# Side-chain changes in a minibinder for an HNH domain-containing protein

The target was an HNH domain-containing protein from Salinivirgaceae, and the sequence used may represent just one domain. Its binding site combined hydrophobic strand residues with loops bearing aromatic, polar and charged side chains. A prediction model supplied every structure and binding outcome described here, and none was measured.

Target sequence: MNNFKCPKCDAYLNICDQIVLAAENEIGQHGLILLHQELGNYTVDFHEKFNVTQGEKLKLYCPACHKNLTSHKTDELAHIVMEDEDGTPFEIHFSKTKGEEATYKIEGKSVEYYGISHPKYLNFFNLSAIK

Starting binder sequence: MNEKEILFLKILLLEPKRIEEFSDSDWIEIFGKVMGEDFEKDARRSLKEGKVKSFDEYINFLLKKAQ

Structure prediction before any mutation:
Amino acid sequence: MNNFKCPKCDAYLNICDQIVLAAENEIGQHGLILLHQELGNYTVDFHEKFNVTQGEKLKLYCPACHKNLTSHKTDELAHIVMEDEDGTPFEIHFSKTKGEEATYKIEGKSVEYYGISHPKYLNFFNLSAIK
Amino acid sequence: MNEKEILFLKILLLEPKRIEEFSDSDWIEIFGKVMGEDFEKDARRSLKEGKVKSFDEYINFLLKKAQ
């Protein structure tokens, strides 16, 4: 079973089969967003009072330390840590935009990508340096 | 309860001040999506039967039992 952690405070972000993040939608409402922990599975859930519409860019925070999870790679992505069953850490960067299916799993110089929108942000992960 | 469930409950004792729009029922609904249907049923029963006065009190009760 993979574990997911905040890159700032090391708190676990996943429980059962979901990753739980604090979020703010574009109209300033706060809530929780529930992401599926399986990379490439873009199932999302949330309470109806905290509504997220297709194409909306969220602000995402660690629910434990409440630090902003924006990736240093680009303002369009969030960044969390994944540990596999052996304890090997990976950087996980994924789109903060509802409906945009782009995820990048990084170990050192190695990048694995998921989702139909993955081409959109590939240039931020040093793939062009391979040429 | 396992260590991740305990941490999750502790985290969500902090969020009510940031998410003022959520009632106890709203919190039970979102926790039910994470913790499962049995959790939701037990929380609602505990409030209905007056064993706890609020969702926060229910979470504190569970955390005490986990110690």

The 67-residue binder met the site with its first two helices and the loop between them. Helix 1 ran past target N3, Y12, I15, V20, P63 and H66, the loop lay against H30, G31, H47 and K49, and helix 2 reached a surface including L34, D45 and H47. All mutations were in the binder, and each variant was compared with the parent, meaning the best design up to that point.

## 1. Position 26

The first mutation was D to E at position 26, in helix 2. Binder D26 had hydrogen-bonded to target H47, formed a salt bridge with K49 and rested against both.

The change was predicted to impair binding severely, and the model could not place the variant reliably. Glutamate keeps the charge but adds a methylene group, so the carboxylate may have needed aspartate's shorter reach to engage both partners. The starting design remained the parent.

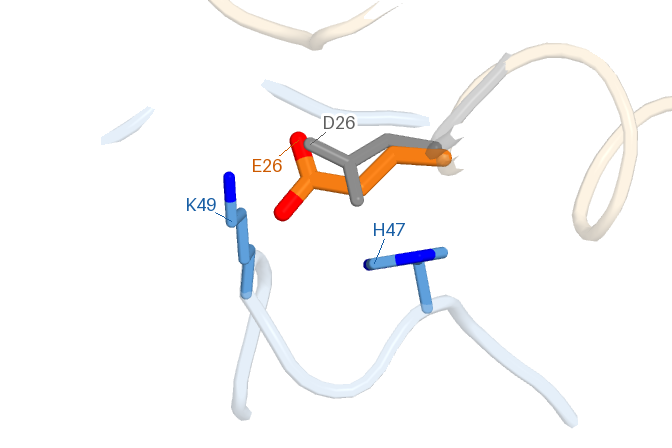
D to E at position 26, overlaid on the parent's pose near target H47 and K49, with the old side chain gray, the new one orange and target residues blue. Only one of the repeated predictions is pictured each time, with dashes for its possible hydrogen bonds; the description keeps to bonds found in a majority of the models.

## 2. Position 39

In helix 3, the mutation was F to M at position 39. The phenylalanine had made no consistent contact with the target.

Predicted affinity was much higher, and this variant became the parent. M39 also stayed off the target, but binder W27 gained contact with target L32, while binder I30 left L34 and F46. A flexible methionine may have let the helices settle differently, although the contacts did not explain so large a gain.

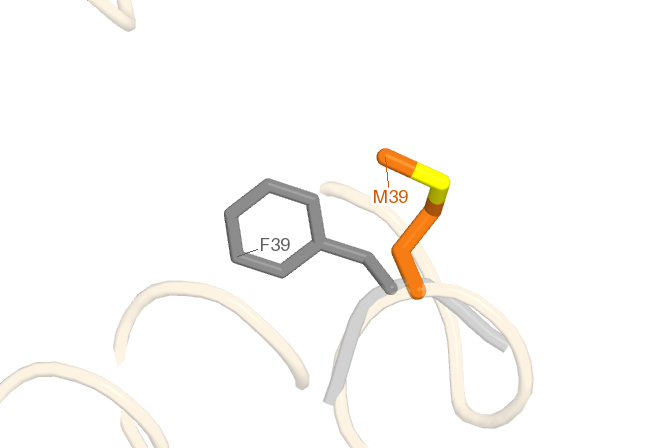
F to M at position 39, with no target residue near enough to show.

## 3. Positions 21, 22 and 26

This variant combined E to I at position 21, F to N at position 22 and D to E at position 26. Binder E21 had grazed target K49, while F22 and D26 had both engaged H47 and K49.

By the model, it was far less likely to bind and was dropped. I21 and N22 had no lasting target contacts, and E26 kept the K49 salt bridge but lost H47. Binder W27 picked up H47, whereas binder E29 lost its hydrogen bond to that histidine and lay near the like-charged target E48. Disruption around H47 was a plausible cause, though no one mutation could be singled out.

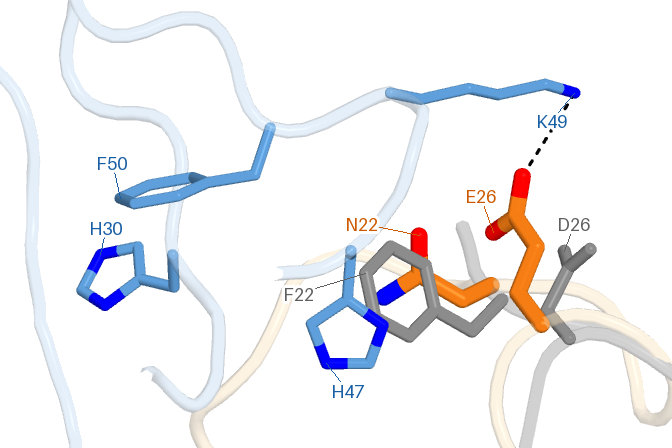
D to E at position 26 and F to N at position 22, beside target H30, H47, K49 and F50.

## 4. Positions 4, 8 and 18

Helix 1 received K to Y at position 4, F to V at position 8 and R to E at position 18. Binder K4 had hydrogen-bonded to target N3 and touched Y12 and N14, F8 had covered I15 and V20, and R18 had leaned on H66.

Together these were expected to reduce affinity sharply, and the parent was kept. No dependable binding arrangement emerged. Replacing a lysine, shrinking a hydrophobic anchor and reversing a charge could each have contributed.

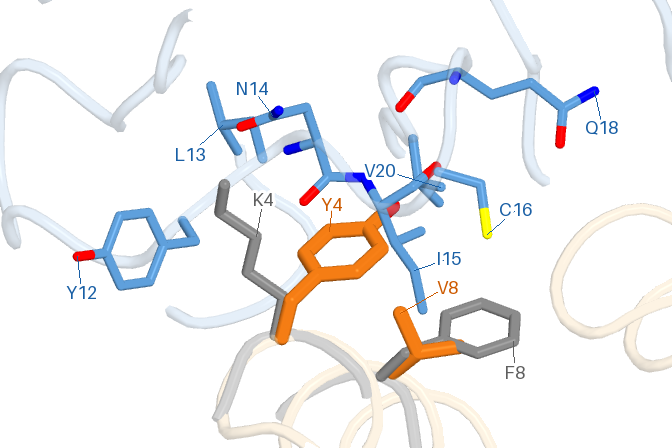
K to Y at position 4 and F to V at position 8, overlaid on the parent's pose near target Y12, N14, I15 and V20.

## 5. Positions 19, 21 and 44

The mutations were I to G at position 19, E to N at position 21 and R to Y at position 44. Binder I19 had rested on target H30 and G31, E21 had brushed K49, and R44 had been out of contact.

Predicted affinity was lower, so none was retained. G19 lost both contacts, N21 still skimmed K49, and Y44 remained clear of the target. Binder F22 also slipped off target H47. Glycine removes a side chain and frees the backbone, which may have loosened the loop, but its effect was not isolated.

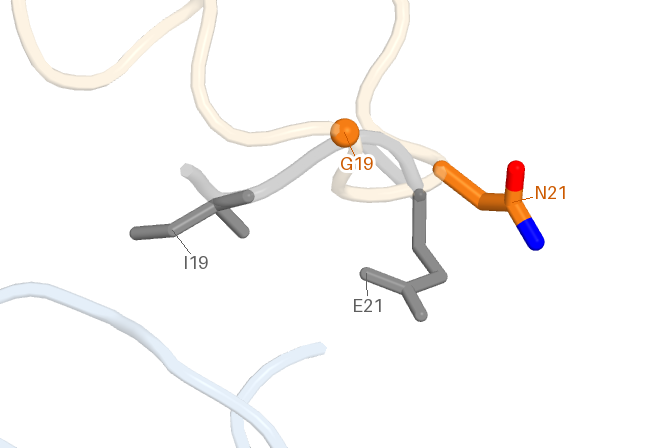
I to G at position 19 and E to N at position 21, with the parent overlaid on the new pose and no target residue in range.

## 6. Position 4

Here the only mutation was K to F at position 4. The lysine had lain against target Y12 and N14 and hydrogen-bonded to N3.

The variant was much less likely to bind, by the model, and was discarded. F4 touched N3 and Y12 but lacked the hydrogen bond and the N14 contact. This pocket appeared to prefer a flexible chain with a hydrogen-bond donor at its tip, and an aromatic neighbor was evidently not enough to make a ring suitable.

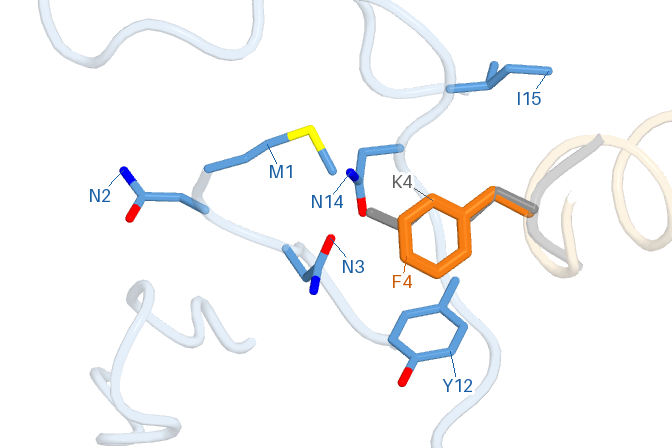
K to F at position 4, among target N2, N3, Y12, N14 and I15.

## 7. Positions 18, 22 and 30

This variant carried R to S at position 18, F to W at position 22 and I to L at position 30. Binder R18 had contacted target H66, F22 had spanned H47 and K49, and I30 had touched H47.

The combination was predicted to impair binding greatly, leaving the parent in place. S18 no longer reached the target, W22 kept only H47, and L30 turned to L32 and L34. The new hydrophobic contacts apparently did not offset the losses at the target's loops, though the three effects could not be separated.

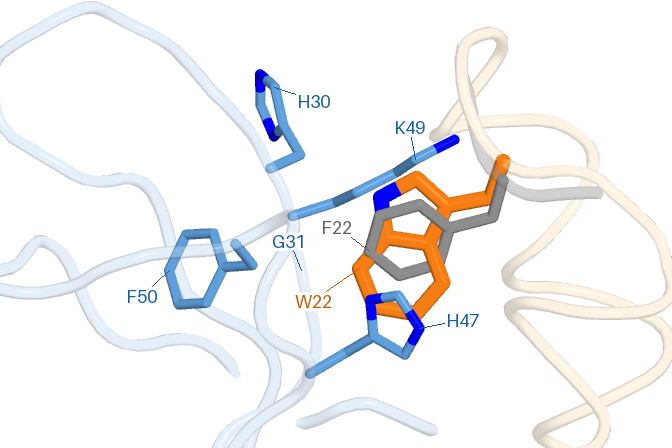
F to W at position 22, near target H30, G31, H47, K49 and F50.

## 8. Positions 7, 22 and 26

L to V at position 7 was joined by F to M at position 22 and D to E at position 26. Binder L7 had sat against target A11 and Y12, while F22 and D26 had shared H47 and K49.

Predicted affinity fell steeply, and the set was not kept. V7 only grazed Y12, M22 lost K49, and E26 again retained the salt bridge without H47. Binder E29 also lost target H47, and binder W27 lost L32. The recurring pattern suggested that glutamate at position 26 disturbed the hydrogen bonding around H47, although the other mutations may have added to the cost.

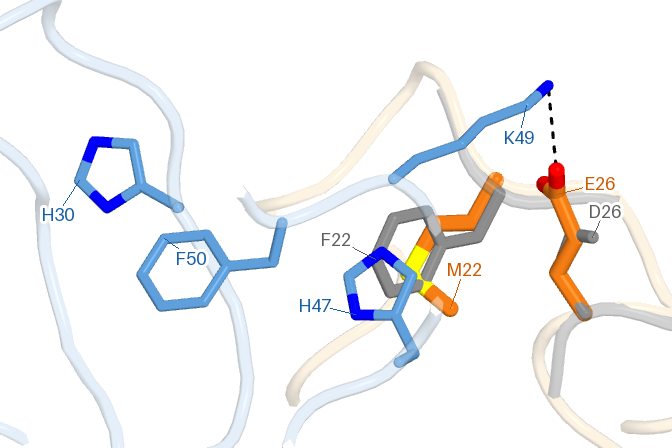
D to E at position 26 and F to M at position 22, alongside target H30, H47, K49 and F50.

## 9. Positions 15, 61 and 64

The mutations were E to A at position 15, F to Y at position 61 and K to R at position 64. Binder E15 had pressed against target L32, while the other two residues, in helix 4, had no regular target contact.

These changes were expected to enhance affinity, and all three passed into the new parent. None of the new side chains held a consistent contact, but binder I19 now reached target L32. Removing a carboxylate from beside a leucine may have helped, though the helix 4 mutations could also have mattered.

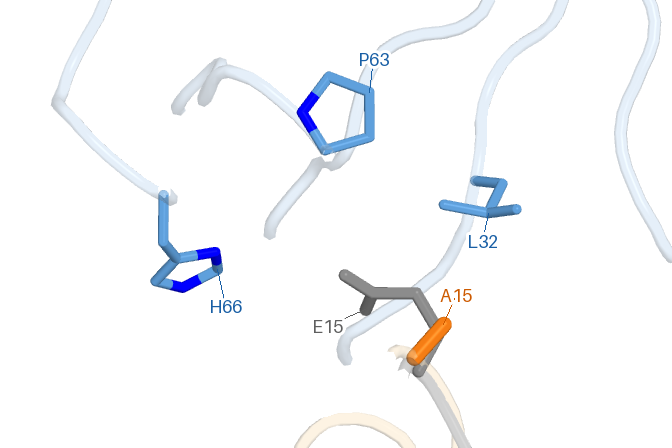
E to A at position 15, with target L32, P63 and H66.

## 10. Positions 3, 8 and 18

This variant introduced E to V at position 3, F to L at position 8 and R to H at position 18. Binder E3 had touched target Y12, F8 had bridged I15 and V20, and R18 had both touched and hydrogen-bonded to H66.

The model rated binding far less likely, so the parent stood. V3 kept Y12, but L8 lost V20, H18 touched H66 without the hydrogen bond, and binder K4 left target N14. Insufficient reach at positions 8 and 18 was a reasonable inference, though neither was tested alone.

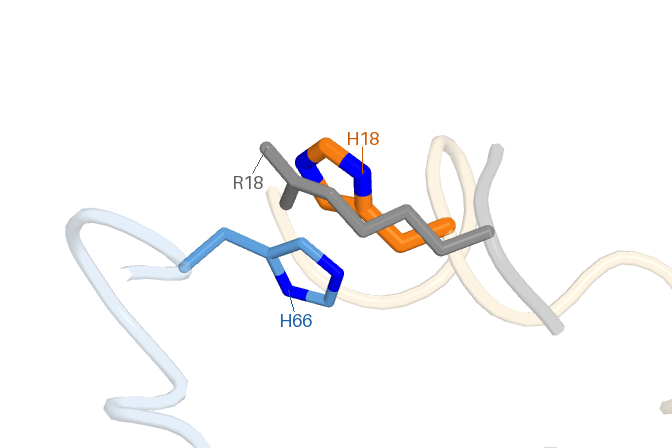
R to H at position 18, next to target H66.

## 11. Positions 3, 5 and 33

E to Q at position 3 and E to Q at position 5 accompanied K to I at position 33. The binder glutamates had touched target Y12 and I15, respectively, while K33 had lain along L34 and D45 and formed a salt bridge with the latter.

Predicted affinity was much lower, and the variant was set aside. Both glutamines preserved their contacts, whereas I33 kept L34 but lost D45. The missing salt bridge was the most visible explanation, although neutralizing two acids could have contributed.

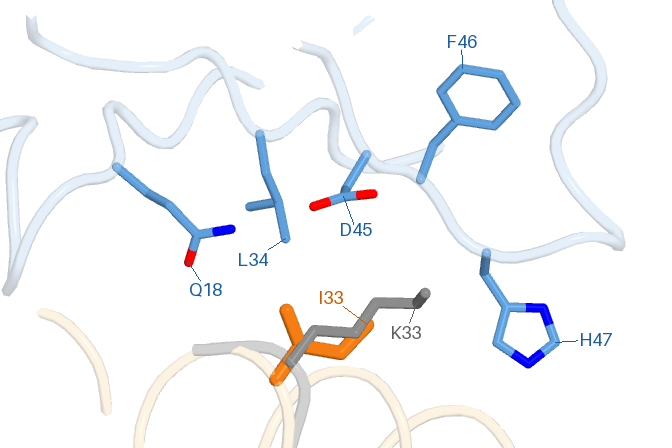
K to I at position 33, near target Q18, L34, D45, F46 and H47.

## 12. Positions 4, 21 and 26

The mutations were K to T at position 4, E to Y at position 21 and D to R at position 26. Binder K4 had engaged target N3, Y12 and N14, E21 had skimmed Q29, H30 and K49, and D26 had held H47 and K49.

This set was expected to reduce affinity drastically and went no further. The model found no convincing placement. Threonine was probably too short to stand in for lysine, and arginine would have brought a positive charge toward target K49, but their shares were unresolved.

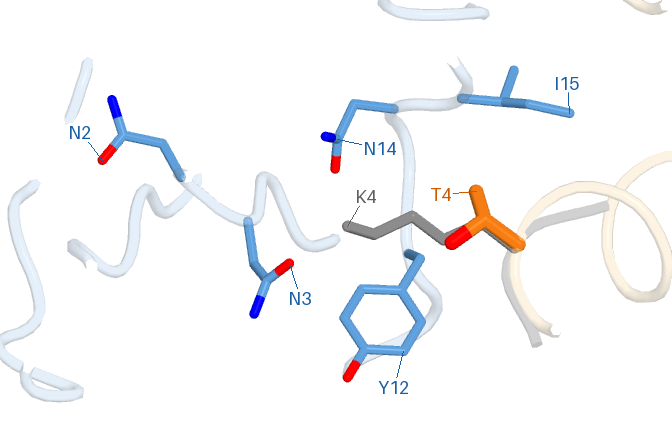
K to T at position 4, overlaid on the parent's pose near target N2, N3, Y12, N14 and I15.

## 13. Position 54

A binder loop received S to N at position 54. The serine had no persistent target contact.

Predicted affinity was essentially unchanged, and the parent kept its serine. N54 likewise stayed clear of the target, consistent with a tolerated polar swap outside the interface.

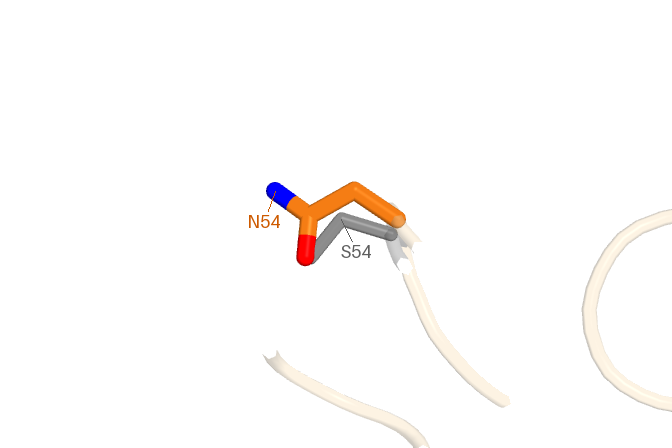
S to N at position 54, with no target residue close by.

## 14. Position 56

The mutation was D to E at position 56, in helix 4. This aspartate had not engaged the target.

By the model, the variant was about as likely to bind as the parent, and it was not adopted. E56 gained no contact. Unlike at position 26, the extra methylene presumably had no interface geometry to upset.

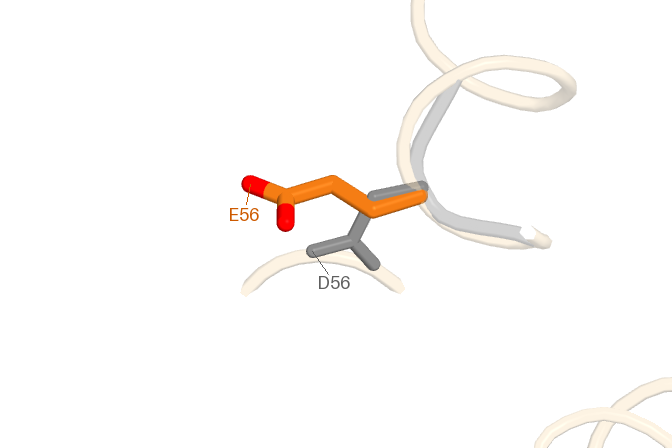
D to E at position 56, with no target residue within drawing distance.

## 15. Positions 7, 16 and 31

This variant combined L to A at position 7, P to M at position 16 and F to L at position 31. Only binder L7 had made regular target contacts, with A11 and Y12.

The trio was predicted to improve binding and became the parent. A7 just brushed Y12, and M16 and L31 stayed off the target. Binder E3 gained a hydrogen bond to target Y12, and binder K4 gained one to the N2 backbone while settling against N3. Binder I19 and W27 both lost target L32. A smaller residue at position 7 or the removal of a helix proline may have reseated helix 1, but no mutation could take sole credit.

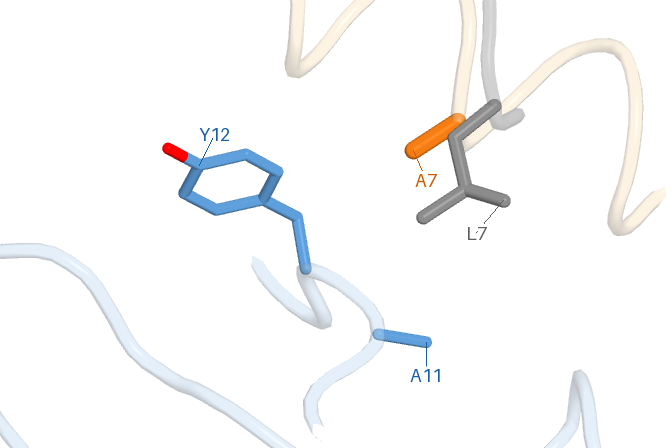
L to A at position 7, beside target A11 and Y12.

## 16. Position 35

In helix 2, the mutation was M to I at position 35. The methionine had rested on target I15.

The swap was expected to leave affinity about the same and was not carried forward. I35 kept that contact, binder W27 regained target L32, and binder K4 lost target I15. Either hydrophobic side chain seemed adequate here.

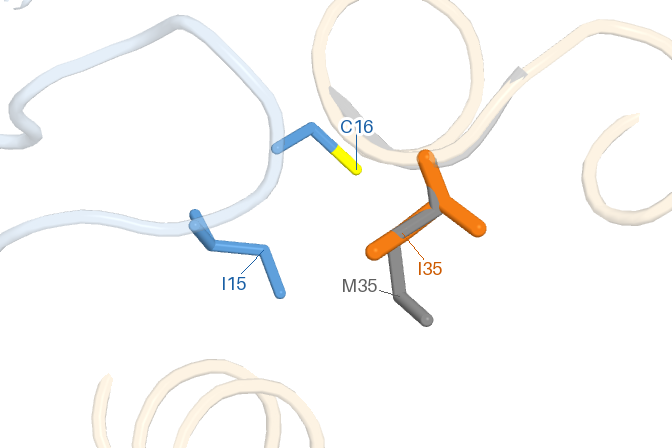
M to I at position 35, near target I15 and C16.

## 17. Position 3

The mutation was E to S at position 3. The glutamate had touched target Y12 and hydrogen-bonded to it.

Predicted affinity stayed level, and the parent was retained. S3 touched Y12 without the hydrogen bond, suggesting that this bond contributed little.

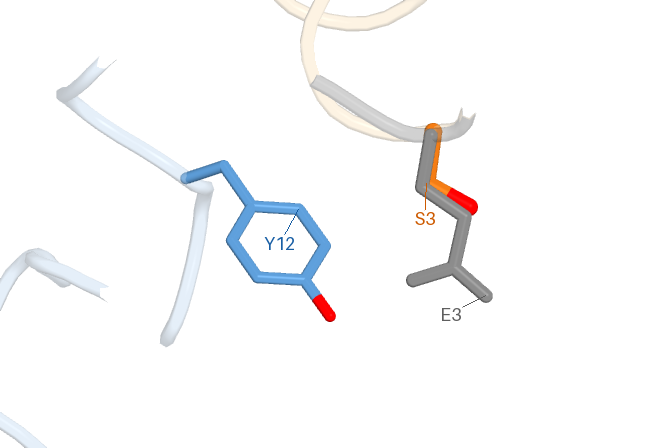
E to S at position 3, next to target Y12.

## The final design and what the predictions favored

The best design was variant 15, which also carried the mutations from variants 2 and 9. Its predicted affinity was far above that of the start, and its interface was modelled with confidence.

Final binder sequence: MNEKEIAFLKILLLAMKRIEEFSDSDWIEILGKVMGEDMEKDARRSLKEGKVKSFDEYINYLLRKAQ

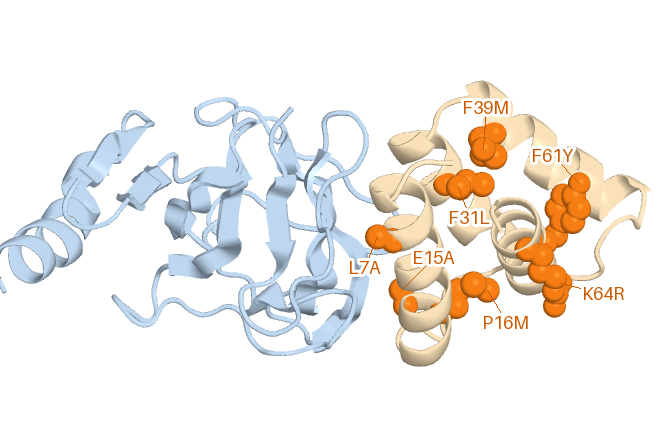
The final complex, with the target pale blue, the binder pale orange and side chains that differ from the start as orange spheres.

The clearest predicted preferences were at binder positions 4 and 26. Position 4 favored lysine, which ended up hydrogen-bonded to target N3 and the N2 backbone. Position 26 favored a short acid beside target H47 and K49. D26 kept its salt bridge in the final model, while binder E29 supplied the hydrogen bond to H47.

Evidence from combined mutations was less direct. It favored phenylalanine at binder position 8 over target I15 and V20, a hydrophobic residue at 19 against H30 and G31, and phenylalanine at 22 across H47 and K49. It also favored lysine at 33 opposite target D45 and arginine at 18, which finally lay on target H66 and hydrogen-bonded to the backbone of P63 and A64.

The predictions argued against an aromatic ring at binder position 4, a longer or positive residue at 26, and smaller side chains at 8, 18 and 19. Alanine was accommodated at 7 and 15, and positions 3, 35, 54 and 56 each tolerated a lone substitution. Every predicted gain involved a residue outside the interface, most clearly methionine at 39, so the models favored preserving the main contacts while adjusting the helices that supported them.